Q: The target is a PqqD family protein from an unclassified Sphingomonas.

Target sequence: MTQTIAAETLLSASPDAIMSDVDGEIMLICVTSGRYYGLDAVGSEIWRRLQEPIRFADLAQALKSHFRGDGSIIEREASDFVSKLADRGLVTSA

Starting binder: SKEEKKKQYEETFEKFKEHGVAKLFKEVLEYVEKLREKYPGLNLLESLQIYLKEIEKGKDPKEILKNQ

Here is the predicted structure of the unmutated complex.
């Protein structure tokens, strides 16, 4: 099932999320649910931008300006990533 | 409190580093997820602490992981 994030959805890091570096492996943990997700460089860049509320459209545009590549692919991957974090309680939306 | 849980996770991970098992962390996560499948009442923190307590008793970190 494809999960998509509406352009106007306001996103931010969950207050329940912590970030930890375990031997070079960067991971996010939701302290209330105990769910977690590992970050690579792209994920870390997205996470940094989620520390303040941001609309998905603005996040996607920032990532398209930051990374080289096909804008459609960047947007789809950002949507998938944010959906996975939301499923784990790591991102909140309004 | 969420703040207290956050400190407990951070403290637990620091102990993993002190015992030299941070490099095994992916294998530890697999072990604790299997543990949580057997005992659904365990949260992630409790499961990691169970592993840590076995190491503190002197058990070999890699041998614990084999006893799945």
């Amino acid at each position: 099932m494809t999960q998509t994030i509406a352009a106007e959805t306001l996103l931010s890091a969950s207050p329940d999320a912590i970030m930890s570096d375990v031997d070079g492996e960067i991971m996010l943990i939701c302290v209330t649910s105990g769910r977690y997700y590992g970050l690579d460089a792209v994920g870390s860049e997205i996470w940094r931008r989620l520390q303040e509320p941001i609309r998905f459209a603005d996040l996607a545009q920032a990532l398209k300006s930051h990374f080289r590549g096909d804008g459609s692919i960047i947007e789809r991957e950002a949507s998938d990533f944010v959906s996975k974090l939301a499923d784990r309680g790591l991102v909140t939306s309004a | 409190s969420k703040e207290e849980k956050k400190k407990q996770y951070e403290e637990t991970f620091e102990k993993f580093k002190e015992h030299g098992v941070a490099k095994l962390f992916k294998e530890v996560l697999e072990y604790v997820e299997k543990l949580r499948e057997k005992y659904p009442g365990l949260n992630l923190l409790e499961s990691l602490q169970i592993y840590l307590k076995e190491i503190e008793k002197g058990k070999d970190p890699k041998e614990i992981l084999k006893n799945q």

A: All structures and shifts in binding described here are computed, not measured.

Q: What happens with K2R, L29A and E63K?

A: This mutant is predicted to weaken binding relative to the start, our reference. In the binder, Lys2 of helix 1 meets target Asp16, Leu29 of helix 2 meets target Tyr36, and Glu63 of helix 4 has no lasting contact. The mutant's placement is uncertain, so its contacts offer no explanation.

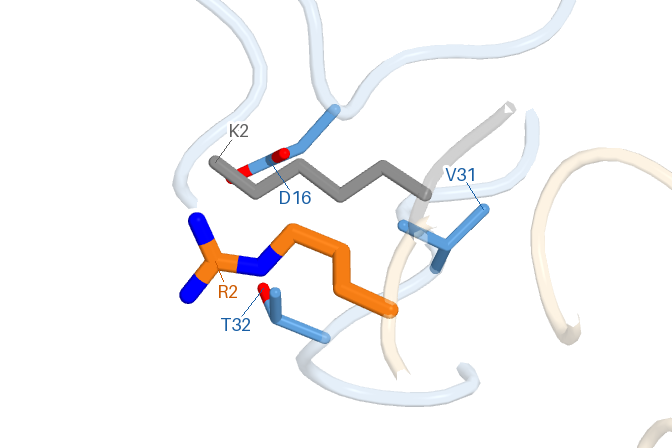
K2R near target Asp16, Val31 and Thr32, with the old side chain gray, the new one orange and target residues blue. Only one of the repeated predictions is pictured each time, with dashes for its possible hydrogen bonds; the text goes by what most predictions agree on, which may be fewer bonds.

Q: And just L29A with E63K?

A: Predicted binding weakens sharply, again without a reliable pose. Alanine shortens the side chain facing target Tyr36 and lysine reverses a charge, but their effects cannot be separated.

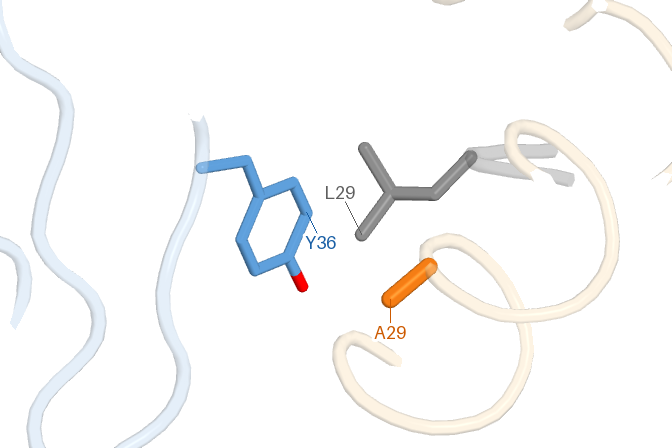
L29A beside target Tyr36.

Q: What about K2R, K5L and S47T?

A: Together they are predicted to strengthen binding, and this becomes the reference. Where Lys2 only touched target Asp16, Arg2 forms a salt bridge with it and hydrogen-bonds to the target's Pro15 backbone, as does binder Lys6. Leu5 keeps the lysine's contact with target Val31 and adds Thr32, while Thr47 in helix 3 stays off the interface. A cation for the acid and a nonpolar chain for the valine plausibly suit these loops, though no change is isolated.

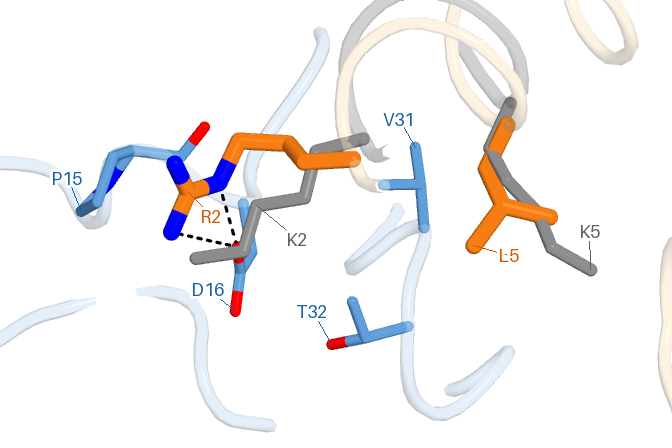
K2R and K5L with target Pro15, Asp16, Val31 and Thr32.

Q: How do R2D, Y9I and A22G fare?

A: They are predicted to weaken binding greatly. Asp2 replaces the salt bridge with a like charge near target Asp16. In helix 1, Tyr9 covered target Ile18, Ile29 and Val31, whereas Ile9 reaches only Val31. Gly22, like the alanine, merely grazes the target. Repulsion and lost packing probably both contribute.

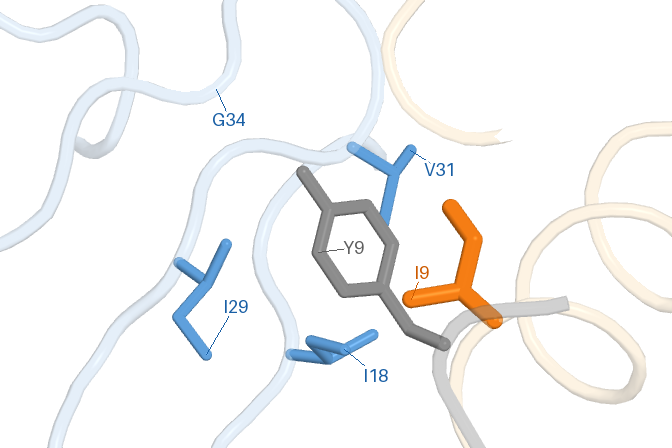
Y9I with target Ile18, Ile29, Val31 and Gly34.

Q: What do L5F, F13D and E33M do?

A: Binding is predicted to weaken severely, with no dependable pose. Phe13 in helix 1 lay against target Ser20, Val22 and Ile29, a mostly nonpolar patch unlikely to welcome aspartate. Methionine also cannot reproduce the hydrogen bond from Glu33 in helix 2 to target Tyr36, and Phe5 adds bulk by target Val31. Any could matter.

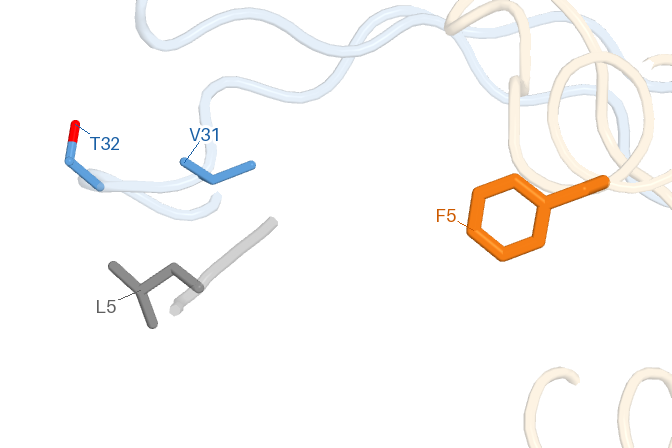
L5F overlaid on the reference pose, by target Val31 and Thr32.

Q: And A22P alone?

A: The prediction is weaker binding. Ala22 in helix 2 brushed target Val22 and Asp23; proline holds neither, and binder Phe13 loses Val22. The rigid ring may distort the local backbone.

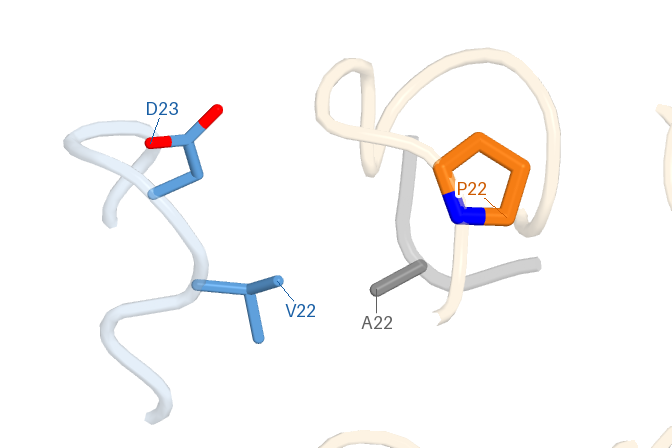
A22P near target Val22 and Asp23.

Q: What about L5V, F13Y and E33Q?

A: These are predicted to weaken binding drastically, and no trustworthy pose emerges. Valine offers less reach toward target Val31, tyrosine adds a hydroxyl near target Val22 and Ile29, and glutamine removes a charge by target Tyr36. Which is responsible is unresolved.

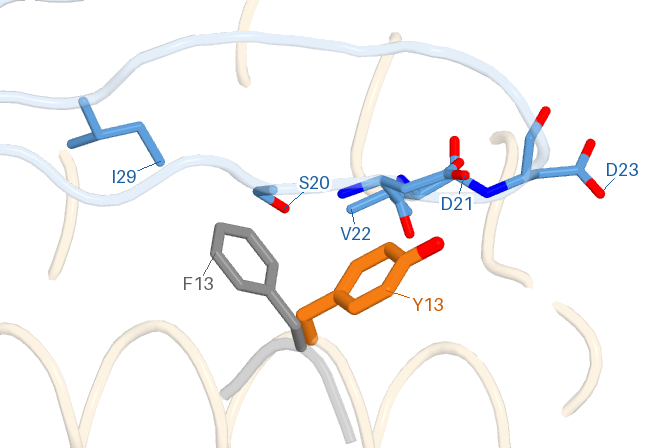
F13Y overlaid on the reference pose, by target Ser20, Asp21, Val22, Asp23 and Ile29.

Q: How about L5Y, Y9V and F25A?

A: A large weakening of binding is predicted. Tyr5 loses target Thr32, and Val9 loses target Ile29. In helix 2, Phe25 touched target Val22, Glu25 and Met27, but alanine retains only Val22. Removing these rings probably leaves the target's nonpolar strands poorly covered.

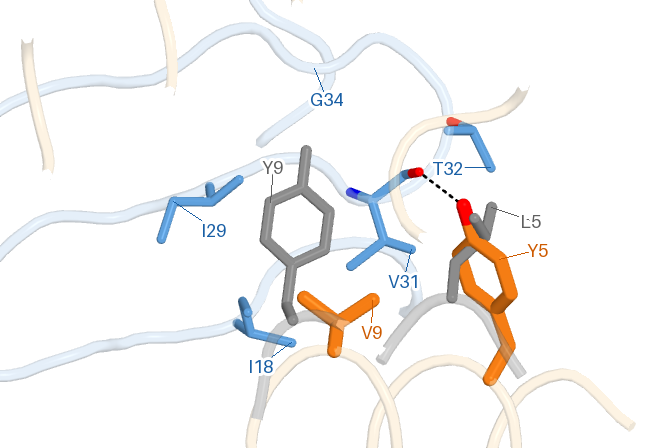
Y9V and L5Y with target Ile18, Ile29, Val31, Thr32 and Gly34.

Q: What does K26Y do?

A: It is predicted to weaken binding. Lys26 in helix 2 only skimmed target Glu25, while tyrosine rests against Glu25 and Met27. However, binder Leu29 loses Met27, and binder Glu33 and Leu44 lose packing against target Tyr36. The ring seems to gain contact at its neighbours' expense.

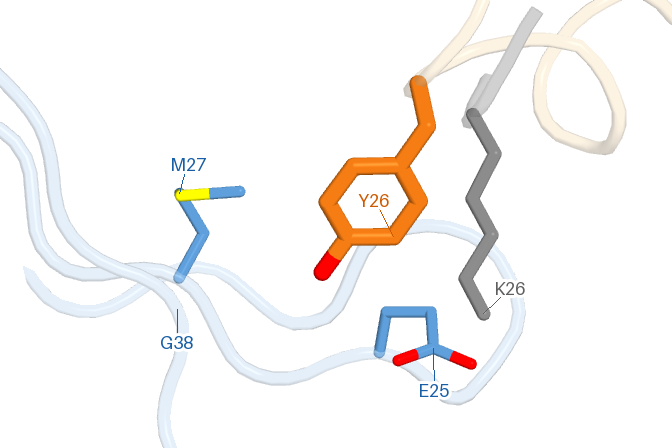
K26Y with target Glu25, Met27 and Gly38.

Q: And R2Y, L29D and E33R?

A: Modelled binding weakens. Tyr2 keeps the hydrogen bond to target Pro15 but cannot form the Asp16 salt bridge. Asp29 hydrogen-bonds to target Tyr36 yet gives up Met27, and Arg33 loses the glutamate's hold on Tyr36. The losses apparently outweigh the gains.

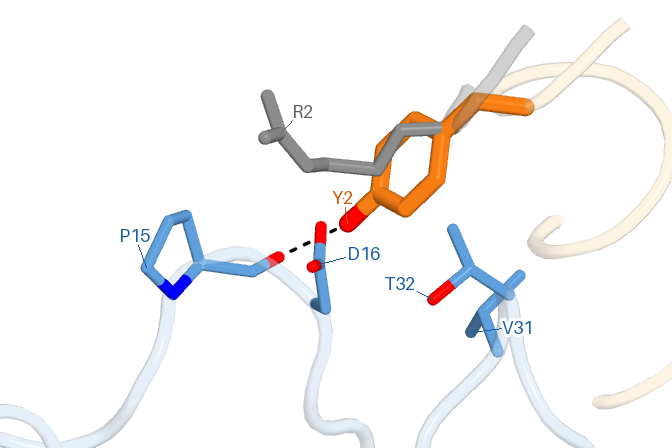
R2Y with target Pro15, Asp16, Val31 and Thr32.

Q: What about K57Q?

A: Predicted binding is essentially unchanged, so the reference stays. Neither side chain at this helix 3 position engages the target.

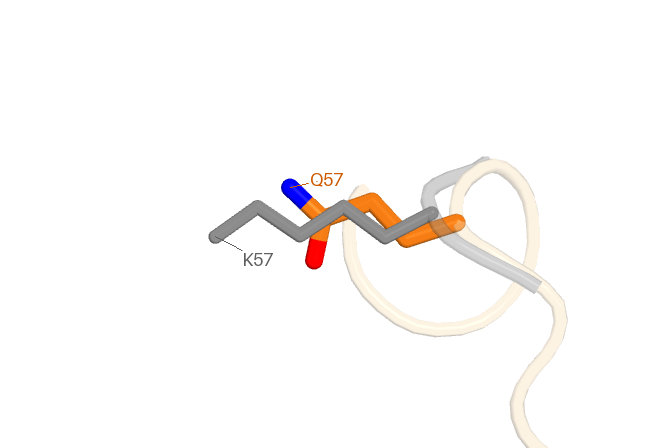
K57Q, with no target residue close enough to draw.

Q: How do T12I and L29A fare?

A: The pair is predicted to weaken binding heavily. Thr12 in helix 1 had no stable target contact, while Leu29 touched target Met27 and Tyr36. Without a credible pose, the cause remains open.

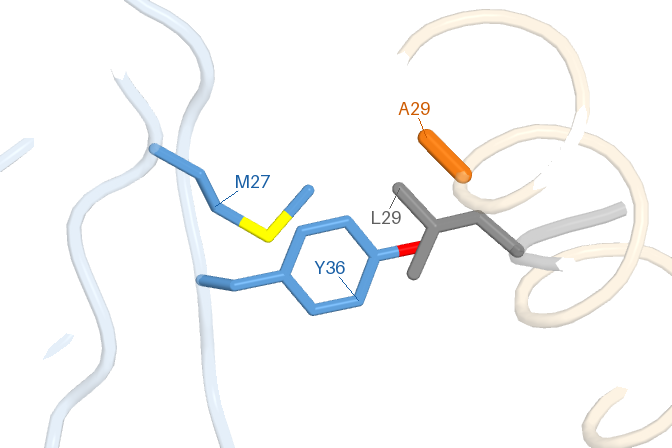
L29A near target Met27 and Tyr36.

Q: And K6R, K23D and L29W?

A: Binding is predicted to weaken greatly, and the placement is unreliable. Lys6 in helix 1 bonded to the target's Pro15 backbone and lay along Ile18 and Val31, where arginine's broader tip may fit badly. Asp23 could repel the target's own Asp23, which the lysine grazed, and Trp29 could crowd target Tyr36.

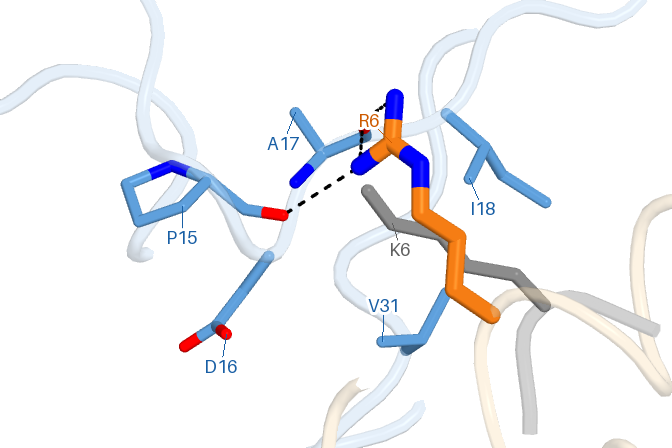
K6R with target Pro15, Asp16, Ala17, Ile18 and Val31.

Q: What does L29A do alone?

A: It is predicted to strengthen binding and becomes the reference. Alanine keeps target Tyr36 but releases Met27. Binder Phe13 shifts from target Ile29 to Met27, Phe25 shifts from target Val22 to Ile29, and Lys26 picks up Val22, although Glu33 loses its Tyr36 hydrogen bond. The smaller residue may let the helices settle differently. Since earlier mutants containing L29A fared poorly, its benefit appears to depend on the accompanying sequence.

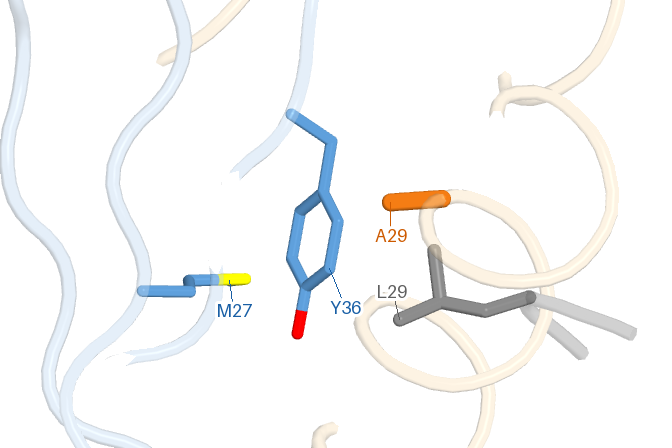
L29A beside target Met27 and Tyr36.

Q: What about R2N?

A: Weaker binding is predicted. Short, neutral asparagine leaves target Pro15 and Asp16 and touches Thr32 instead. Binder Glu33 also loses a salt bridge that it makes to target Arg88 in the reference. This supports a long, positive side chain at position 2.

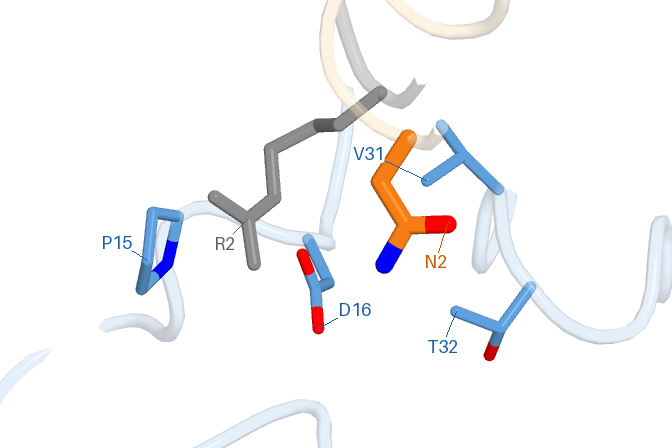
R2N with target Pro15, Asp16, Val31 and Thr32.

Q: And K26I?

A: The predicted effect on binding is negligible, and Lys26 stays. In this reference the lysine touches target Val22 and Met27 and forms a salt bridge with Glu25; isoleucine keeps only Val22. That salt bridge may therefore contribute little overall.

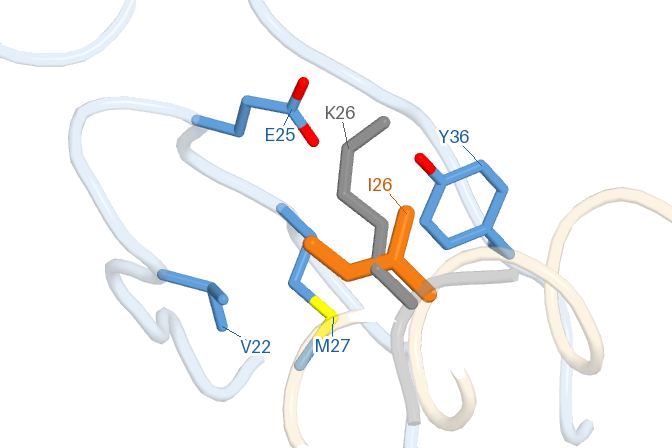
K26I with target Val22, Glu25, Met27 and Tyr36.

Q: How does L5P fare?

A: It is predicted to weaken binding severely, leaving no convincing pose. Proline removes the leucine that meets target Val31 and Thr32 and, lacking a backbone NH, probably disturbs helix 1.

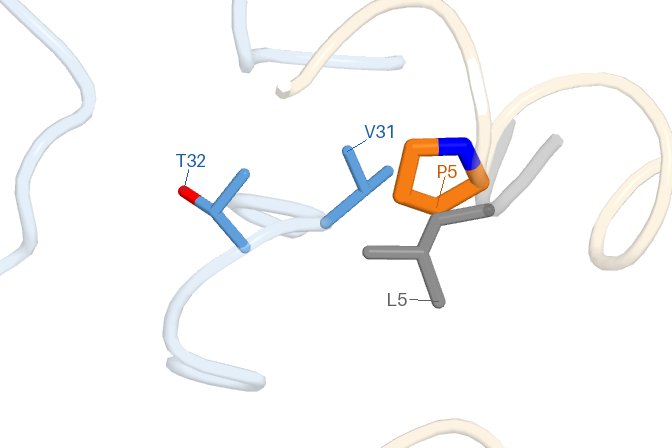
L5P overlaid on the reference pose, by target Val31 and Thr32.

Q: What about K6Y with L44I?

A: Computed binding weakens steeply, and the pose is uncertain. Tyrosine replaces the flexible lysine bonded to target Pro15. Isoleucine branches closer to the backbone than Leu44 of helix 3, which meets target Ile29 and Gly34. Either could spoil the fit.

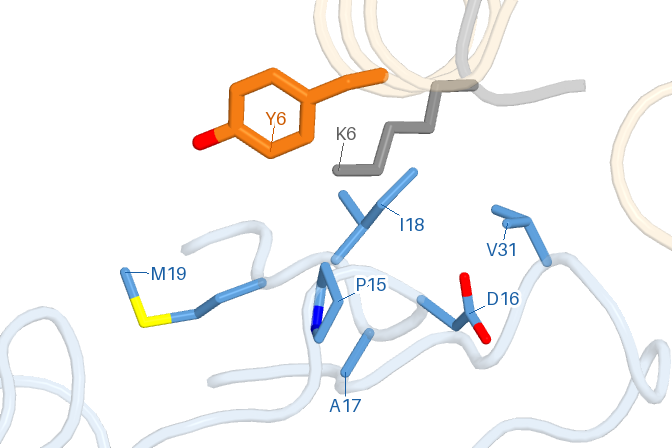
K6Y with target Pro15, Asp16, Ala17, Ile18, Met19 and Val31.

Q: And L35E with E37D?

A: They are predicted to strengthen binding, giving a new reference. Neither helix 2 position has a lasting target contact before or after, though binder Lys26 gains a hydrogen bond to target Tyr36. The effect seems indirect, and the contacts do not establish its cause.

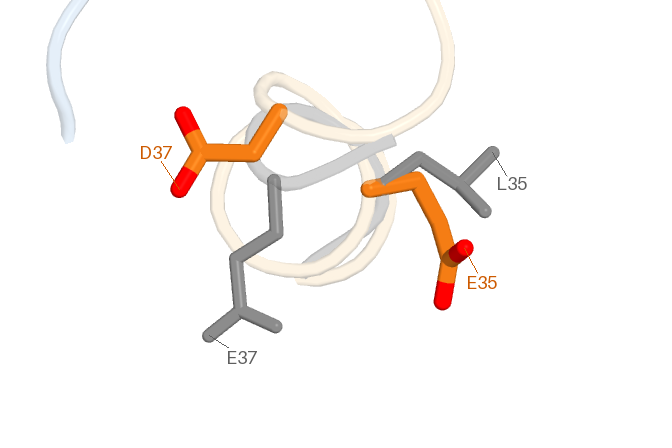
L35E and E37D, with no target residue close enough to draw.

Q: Which design is best overall?

A: That one, carrying K2R, K5L, L29A, L35E, E37D and S47T. It has a confidently modelled interface and is predicted to bind far more strongly than the start.

Final binder: SREELKKQYEETFEKFKEHGVAKLFKEVAEYVEKERDKYPGLNLLETLQIYLKEIEKGKDPKEILKNQ

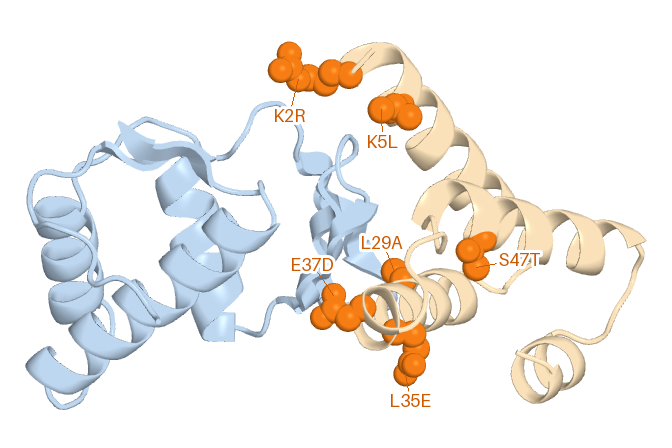
The final complex, with the target pale blue, the binder pale orange and side chains differing from the start as orange spheres.

Q: What does this target want from a binder?

A: The predictions favor a nonpolar centre with charged edges. Binder Tyr9, Phe13 and Phe25 spread aromatic rings over target Ile18, Val22, Met27 and Ile29, flanked by Leu5 at target Val31 and Thr32 and Leu44 at target Ile29 and Gly34. At one edge, long cations suit the target's Pro15–Asp16 loop: Arg2 for the salt bridge and Lys6 for the backbone hydrogen bond. At the other, a small Ala29 suits target Tyr36 in this sequence, binder Lys26 and Glu30 hydrogen-bond to that tyrosine, and Glu33 pairs with target Arg35 and Arg88.

The predictions disfavor losing the positive charge at position 2, proline at 5 or 22, and tyrosine at 26, although isoleucine is tolerated there. Shrinking the aromatic residues or making them more polar also looks unfavorable, but that evidence comes only from combined changes.